The starting design is an 89-residue minibinder set against a MarR family transcriptional regulator from Sphingomonadales; the target sequence may be just one domain of that protein. The structures, and the binding outcomes judged from their interfaces, are all computed rather than measured.

Target sequence: MTDMEETLLGLFTEVAIIEHLARTRIERISDNPAGAGEFGILNYFNRTHPDPDTIGGIAWAFQEDEAYTLSKIASLEAKGFVTVTPPLSRDSNAVVFVTEAGREAQEEKIRSMAPEFEQLVAEIPSADLATTVRTLREIRLTLDHLPDR

Starting binder sequence: SEEERRLLRSAVMMAKAVAYAYEEGDEEMLEKLAKLQKFRDYVRAYVKAVDPEEFDEDFDYSALSPEEAIEIFLKKIGSLEEVLEKLEQ

Folding the sequences together gives this model.
């Protein structure tokens, strides 16, 4: 196995393990006004897709079925974290806008997690973390644009 | 292409949203939709699908005002079901 092959294996292995372990901890925060899957949609709008999107577009981005996405959007709408047009009663594939309350809910969730995650990485230089985020973003953008996705 | 099909699906959903907001007199929603970064791209994709033989490749959709862009969508809304059928083929 080449050094590059070992590096790529290590990269994707660590990403998968980190995602699972971090998700489990995030889901345990009791004061979250949005559920874990709902938080993922709010984070999508705040971090990776600033424009509104359709329910079909969101389902595609998450590689999930549209019925599951629709149920999460309905829950977020009931909480005032998104608005949709046309109304979901009229059309199950609507354009979804995140509200200011939804943006604030995602930010509050981040703030509530921050002390724990800061302690988790306390021994890692902040410059290394920043470089890691940039590298992971470049890889994610490449995956997003693959033709056979 | 799959990218073209996804863009057109988004354009069709945007046309539905515009038509609904117009029907309800929701000027605030019309303004929000028309300010979207990709709104002119959606208008262009929709018009190309509805009227491919009359589609003007040289027309500058990026220069459209919000009101002009919405008017184009509304003028072509009668063809929406036909465009949806083409997408599914």
């Amino acid at each position: 196995m080449t050094d590059m092959e070992e590096t790529l294996l290590g990269l994707f292995t660590e990403v998968a393990i980190i995602e699972h372990l971090a998700r489990t901890r995030i889901e345990r925060i009791s004061d979250n006004p949005a559920g874990a899957g709902e938080f993922g949609i709010l984070n999508y709008f705040n971090r990776t897709h600033p424009d509104p999107d359709t329910i079909g577009g969101i389902a595609w981005a998450f590689q999930e079925d549209e019925a599951y996405t629709l149920s999460k959007i309905a829950s977020l709408e009931a909480k005032g974290f998104v608005t949709v047009t046309p109304p979901l009663s009229r059309d199950s594939n609507a354009v979804v806008f995140v509200t200011e309350a939804g943006r604030e809910a995602q930010e509050e969730k981040i703030r509530s997690m921050a002390p724990e995650f800061e302690q988790l990485v306390a021994e890692i230089p902040s410059a290394d973390l920043a470089t890691t985020v940039r590298t992971l973003r470049e890889i994610r953008l490449t995956l997003d644009h693959l033709p056979d996705r | 292409s799959e990218e073209e099909r996804r863009l057109l699906r988004s354009a069709v959903m945007m046309a539905k949203a515009v038509a609904y907001a117009y029907e309800e007199g929701d000027e605030e929603m019309l303004e929000k939709l028309a300010k979207l970064q990709k709104f002119r791209d959606y208008v262009r994709a929709y018009v190309k699908a509805v009227d491919p033989e009359e589609f003007d490749e040289d027309f500058d959709y990026s220069a459209l005002s919000p009101e002009e862009a919405i008017e184009i969508f509304l003028k072509k809304i009668g063809s929406l079901e036909e465009v949806l059928e083409k997408l599914e083929q």

The binder lays its first two helices across a patch of target strands and loops. Along helix 1, its R6 rests on the target's W60, M13 on T54 and N93, M14 on V95, A17 on T85, and Y20 on P86, P87 and R90. From the same helix, K16 and E23 form salt bridges with the target's D91 and R90, respectively. Helix 2 gathers M29, K32 and L33 around the target's F97, with M29 also reaching T85, and L36 in the following loop lies against the target's P52.

Each step makes a substitution in the binder, starting from the best design so far, called the reference, and is compared with it.

Step 1 makes M29V, and the variant is predicted to bind more tightly. Valine meets the same target strand residues as methionine, T85 and F97, with a shorter and less flexible side chain. The new contacts appear elsewhere: the binder's A17 now reaches the target's V95, Y20 reaches T85, and L36 reaches D51. A compact residue on helix 2 may let the surrounding surfaces settle closer together. M29V is carried forward.

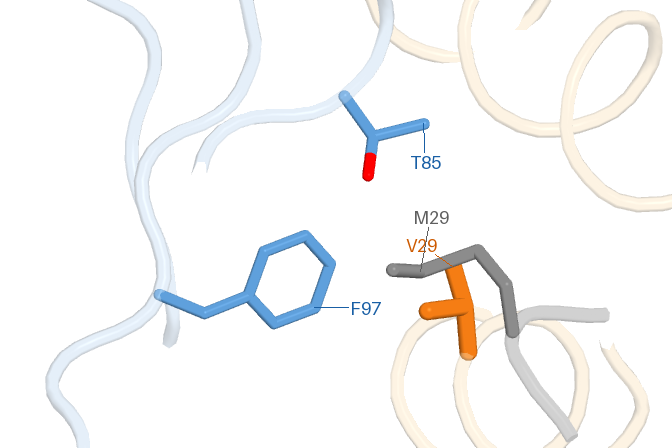
M29V beside the target's T85 and F97, with the old side chain in gray, the new one in orange and target residues in blue. Only one of the repeated predictions is pictured each time, with dashes for its possible hydrogen bonds; only those that persist from model to model count as bonds in the text.

Step 2 tries S10L, which is predicted to bind far more weakly. The serine on helix 1 only grazes the target's T54, and with leucine the binder can no longer be placed reliably on the target. There are thus no new contacts to interpret, though a bulky nonpolar group may be a poor match for this spot beside a threonine. Even a residue that makes little contact can be costly to replace.

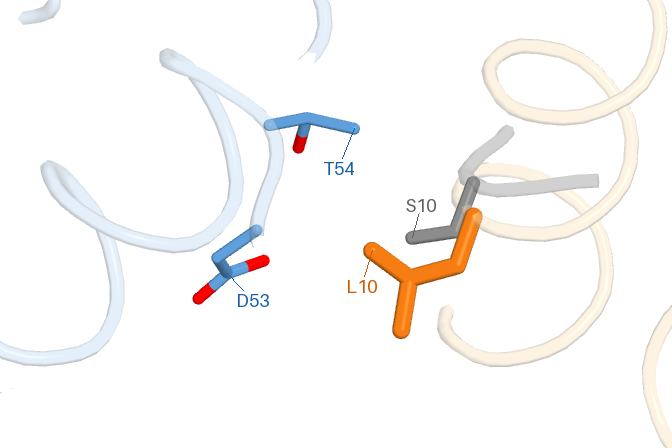
S10L with the target's D53 and T54.

With R6V in step 3, predicted binding is weaker. Both side chains lie against W60, on a target helix, so the identity of the partner does not explain the loss. One possibility is that arginine, with its long chain and flat, positively charged tip, suits the broad tryptophan ring better than a short valine does. The reference keeps R6.

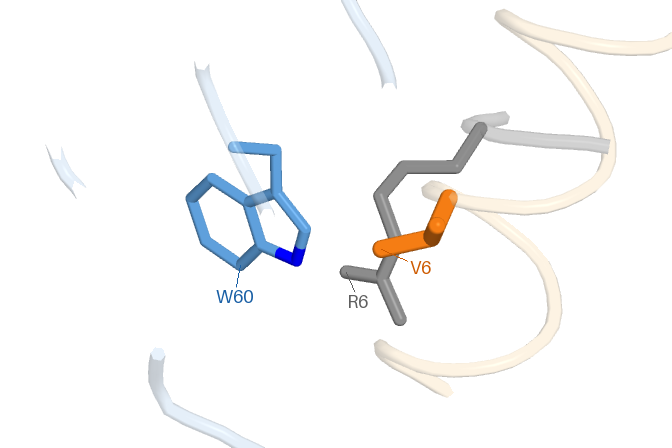
R6V next to the target's W60.

Step 4 introduces A17S, and the design is predicted to bind much more weakly. In the reference, this helix 1 alanine nestles against the target's strand residues T85 and V95; the serine variant yields no trustworthy arrangement of the complex. Serine adds only a hydroxyl, but taking a hydroxyl out of water is costly unless it finds a well-placed partner. That may be the difficulty in this close-fitting spot.

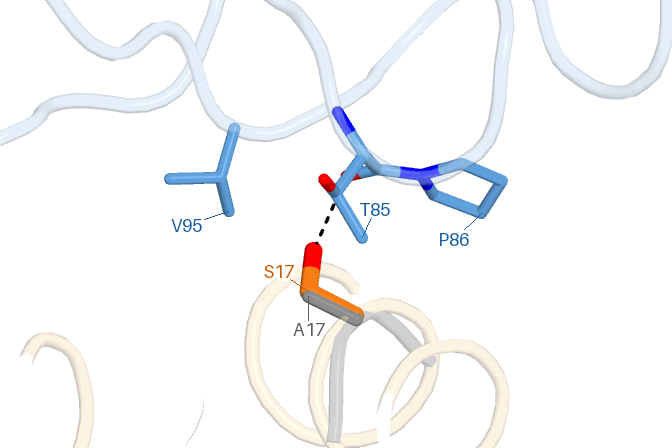
A17S among the target's T85, P86 and V95.

Y20H, in step 5, gives a variant expected to bind more weakly. The tyrosine on helix 1 spreads over the target's T85 and the loop residues P86, P87 and R90. Histidine stays against the threonine and the prolines and forms a hydrogen bond with R90. Proline rings pair well with aromatic faces, so the new bond probably does not make up for a smaller, more polar ring.

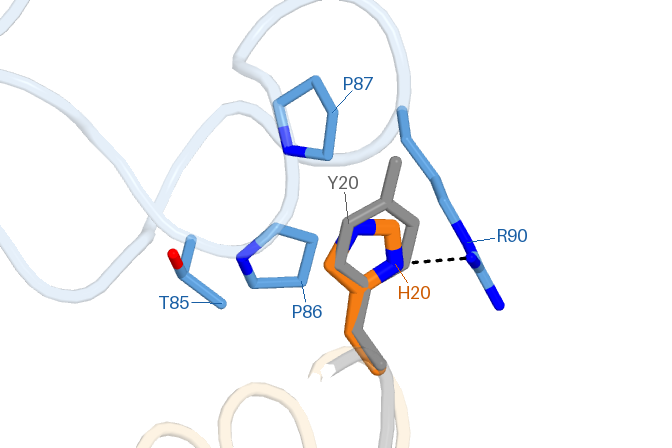
Y20H with the target's T85, P86, P87 and R90.

Step 6 makes K32Y, and predicted binding becomes far weaker. The lysine on helix 2 leans on the target's F97, a reminder that the carbon chain of a charged residue can serve as nonpolar surface. With tyrosine, the prediction finds no dependable way to seat the binder. The cause is uncertain, but a wide, rigid ring may not fit where a flexible chain does.

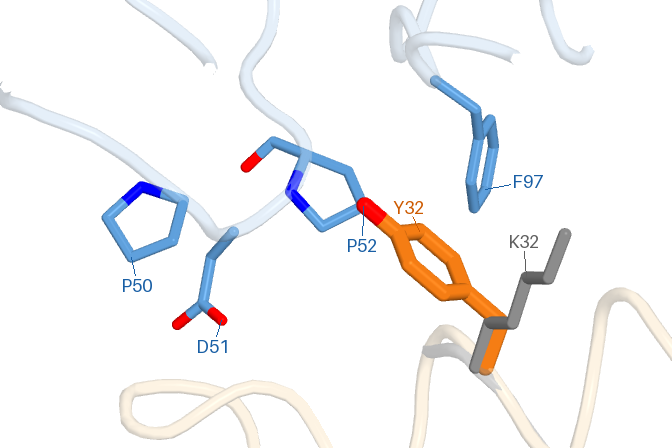
K32Y, with the variant laid onto the earlier design's pose, near the target's P50, D51, P52 and F97.

Step 7 tries S10D, which is predicted to bind about as tightly as the reference. Aspartate turns serine's glancing contact with the target's T54 into a hydrogen bond, whose benefit may be cancelled by the cost of stripping water from a charged group. Taken with S10L, this suggests that the position accepts small polar side chains more readily than a larger greasy one. S10 stays.

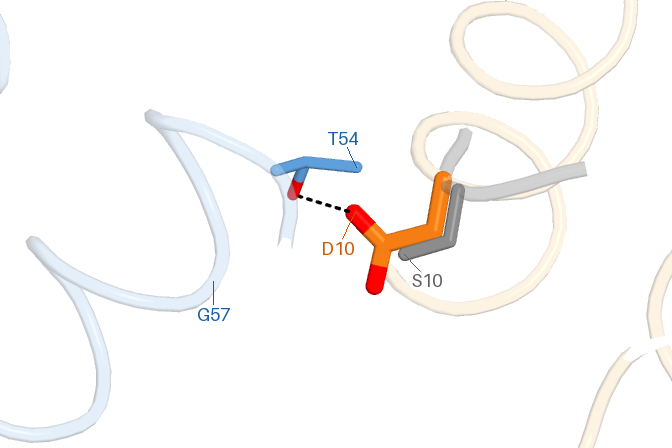
S10D with the target's T54 and G57.

In step 8, R6E is predicted to bind more weakly. Where arginine rests on the target's W60, glutamate holds no lasting contact with the target. The electron-rich face of tryptophan generally welcomes a positive charge and offers little to a negative one. Since valine also falls short here, arginine's combination of reach and charge seems to be useful.

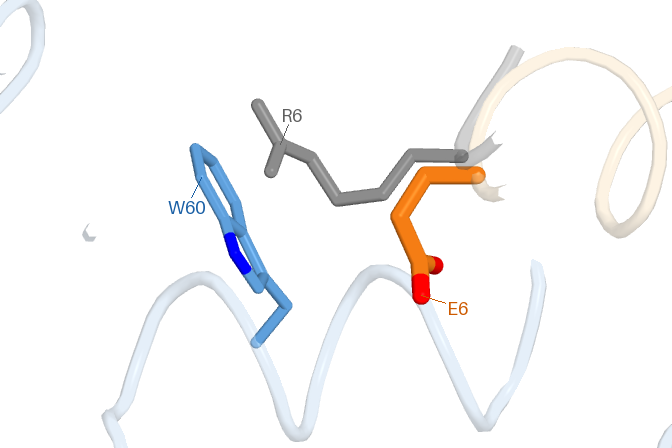
R6E alongside the target's W60.

Step 9 brings E23R, with little change in predicted binding. In the current reference, this helix 1 glutamate only brushes the target's R90, although the two form a salt bridge in the starting design. Arginine puts a positive charge near that positive residue without an evident penalty, perhaps because water screens the charges and the long side chains can move. The substitution is not kept.

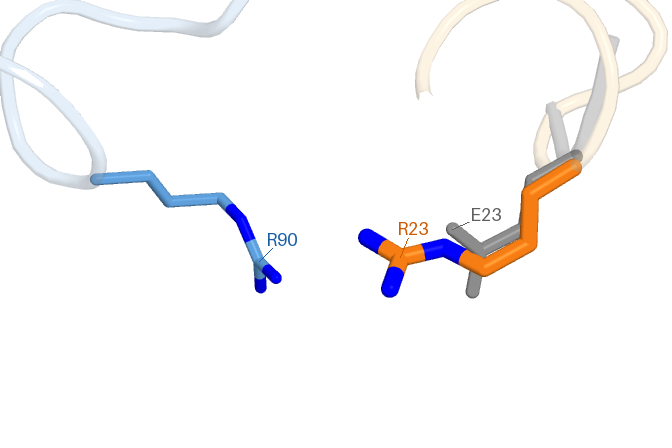
E23R near the target's R90.

Step 10 makes V29I, and the variant is predicted to bind more weakly. Valine touches both T85 and F97 on the target, whereas isoleucine retains only F97. The binder's Y20 also loses the contact with T85 that it gained in step 1. Isoleucine is larger by just one carbon, which suggests that small differences in shape here can affect how the neighboring helix sits.

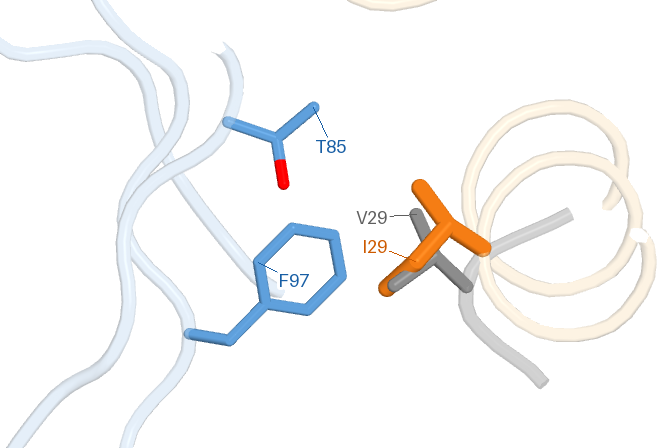
V29I with the target's T85 and F97.

M14V follows in step 11 and weakens predicted binding. Methionine extends from helix 1 to the target's V95, while valine touches P52 instead, and the whole binder shifts. Its S10 now meets the target's D51, L36 meets F97, and K38 forms a salt bridge with D51. In exchange, its R6 comes away from W60, M13 from N93, and K16 no longer lies against D91. Methionine's length may help to hold the more favorable placement.

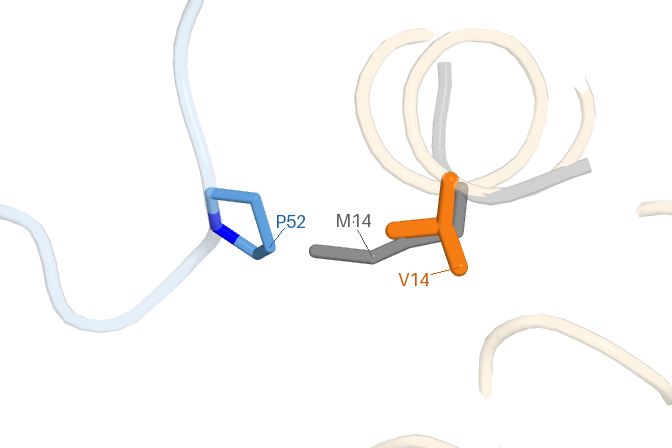
M14V by the target's P52, with the old binder laid onto the new pose.

Step 12 tries E3Y, which is predicted to bind more tightly. Neither glutamate nor tyrosine makes a persistent contact with the target from this position near the start of helix 1, so the contacts do not explain the gain. An indirect effect on the helix or on the binder's overall charge is conceivable. E3Y joins M29V in the reference.

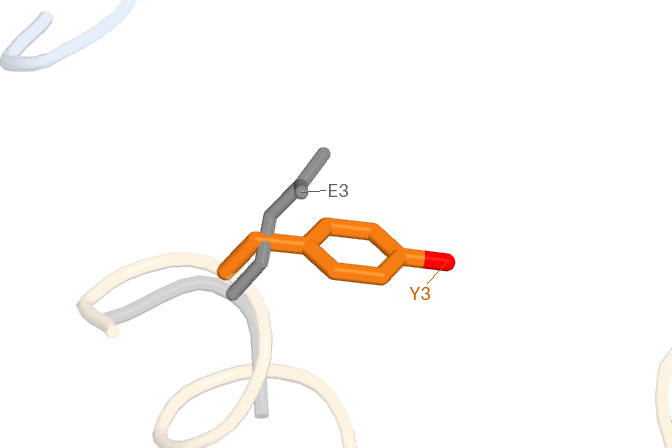
E3Y, with no target residue close enough to be drawn.

With K16F in step 13, the design is expected to bind more weakly. The helix 1 lysine lies along the target's D91 and forms a salt bridge with it; phenylalanine turns to P86 and N93. Elsewhere, the binder's S10 gains a hydrogen bond to the target's T54, M13 reaches G56 and L33 reaches V95, while Q37 loses a backbone hydrogen bond with D51. The added contacts apparently fail to repay the loss of the charge pair and that bond.

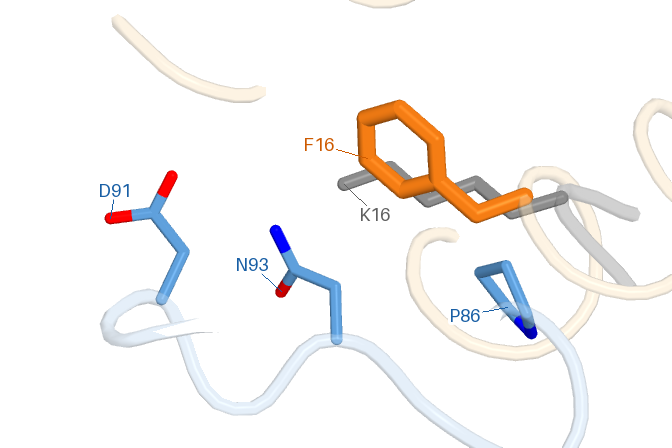
K16F with the target's P86, D91 and N93.

Step 14 introduces M13S, and predicted binding tightens. Methionine on helix 1 lies against the target's T54 and N93, both polar loop residues. Serine gives up that packing and hydrogen bonds to the backbone and side chain of N93. A hydroxyl plausibly suits these polar surroundings better than methionine's greasy chain. M13S is carried forward with E3Y and M29V.

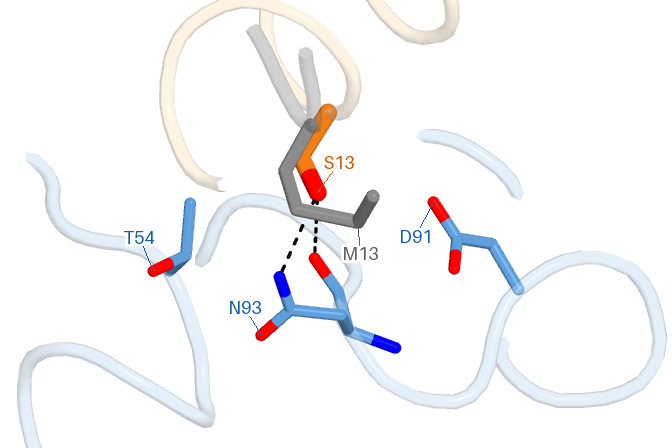
M13S among the target's T54, D91 and N93.

Step 15 makes A17T, which is predicted to bind more weakly. Threonine keeps alanine's contacts with the target's T85 and V95, adds P86, and forms a hydrogen bond to the backbone of T85. Those contacts alone would not suggest a loss. Both serine and threonine add bulk and a hydroxyl, however, and both fare worse, so the site probably prefers a very small nonpolar group.

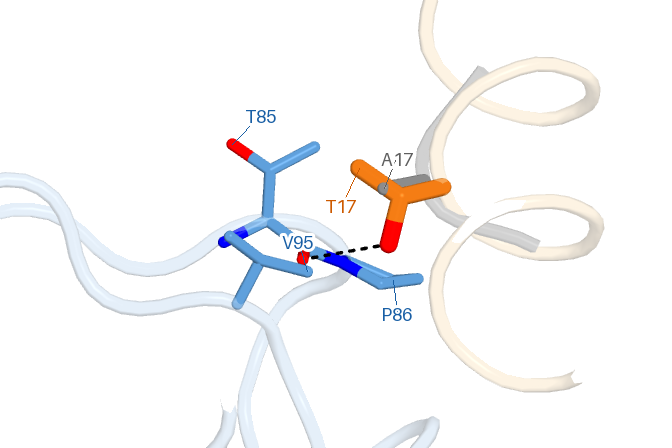
A17T with the target's T85, P86 and V95.

S13Y, in step 16, leaves predicted binding about level. Tyrosine exchanges serine's hydrogen bonds with the target's N93 for packing against D91 and N93, and the binder's Y20 regains contact with R90. Neither small size nor those particular bonds appear essential, then: a large residue with a polar tip may serve as well by other means. The reference retains S13.

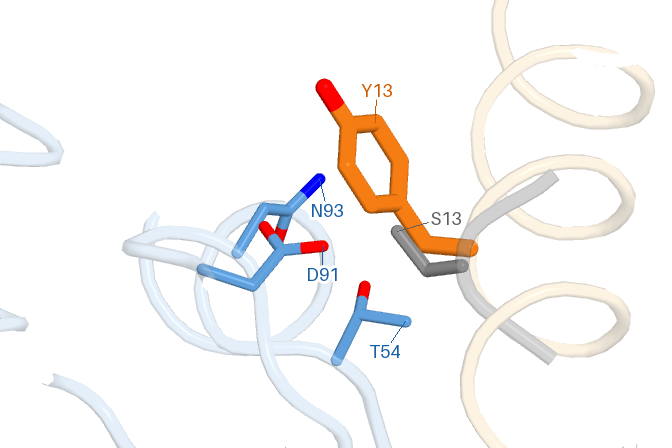
S13Y beside the target's T54, D91 and N93.

Step 17 applies V29I to the current reference, and the variant is predicted to bind about equally well. As in step 10, isoleucine holds the target's F97 and lets go of T85. This time the binder's Y20 keeps its own contact with T85, and K16 gains packing against the target's D91, which may account for the milder result. The reference has acquired E3Y and M13S in between, so the effect of a substitution seems to depend on the rest of the sequence. V29 stays.

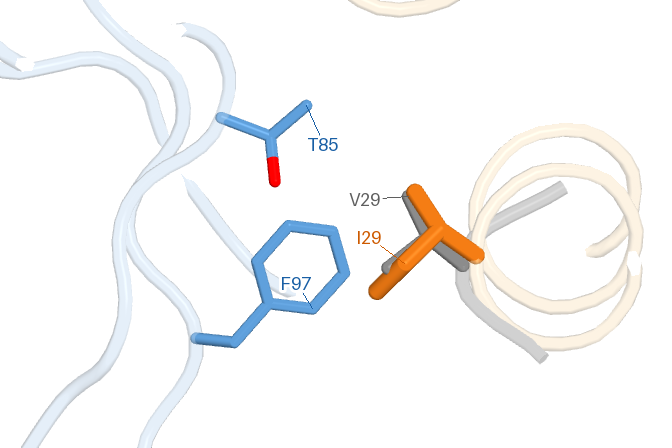
V29I next to the target's T85 and F97.

The best design overall is the one from step 14, which carries E3Y, M13S and M29V. It is predicted to bind far more tightly than the starting design, and its interface is modelled with confidence.

Final binder sequence: SEYERRLLRSAVSMAKAVAYAYEEGDEEVLEKLAKLQKFRDYVRAYVKAVDPEEFDEDFDYSALSPEEAIEIFLKKIGSLEEVLEKLEQ

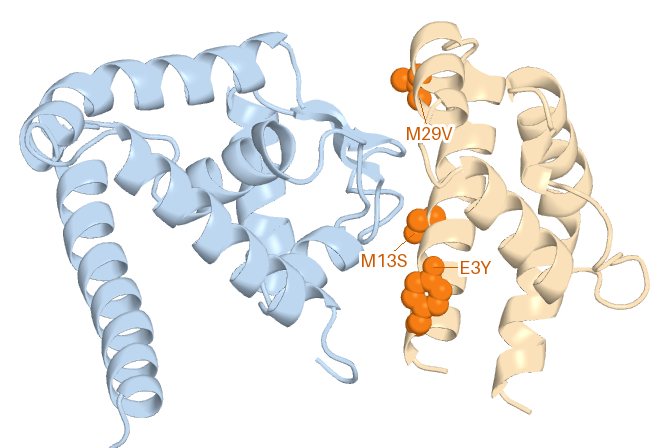
The whole final complex, with the target in pale blue, the binder in pale orange and the side chains that differ from the start as orange spheres.

Against this target, the predictions favor a close, largely nonpolar fit over the strand residues T85, V95 and F97. On the binder, that means a tiny alanine at 17, a long methionine at 14 and a compact valine at 29, with K32 and L33 flanking the target's F97. A broad aromatic ring at 20 covers the target's P86 and P87.

Around that center, the predictions favor side chains matched to particular target partners: arginine at 6 for W60, lysine at 16 near D91, and serine at 13 for N93, where tyrosine does about as well. Tyrosine is preferred to glutamate at 3, for no reason visible in the contacts. In the final model, the binder's R9 also forms a salt bridge with the target's E66, L36 rests on D51 and P52, and Q37 makes a backbone hydrogen bond with D51, though no substitution tests these positions or L33.

The changes most strongly disfavored are leucine at binder position 10, serine at 17 and tyrosine at 32. Threonine at 17, valine at 14, histidine at 20 and the tested replacements of the positive residues at 6 and 16 also weaken predicted binding, and isoleucine at 29 is at best neutral. An added hydrogen bond brings no predicted gain at 10, 17 or 20, so the predictions favor preserving the snug fit over the strands and directing polar groups toward the target's loop at D91 and N93.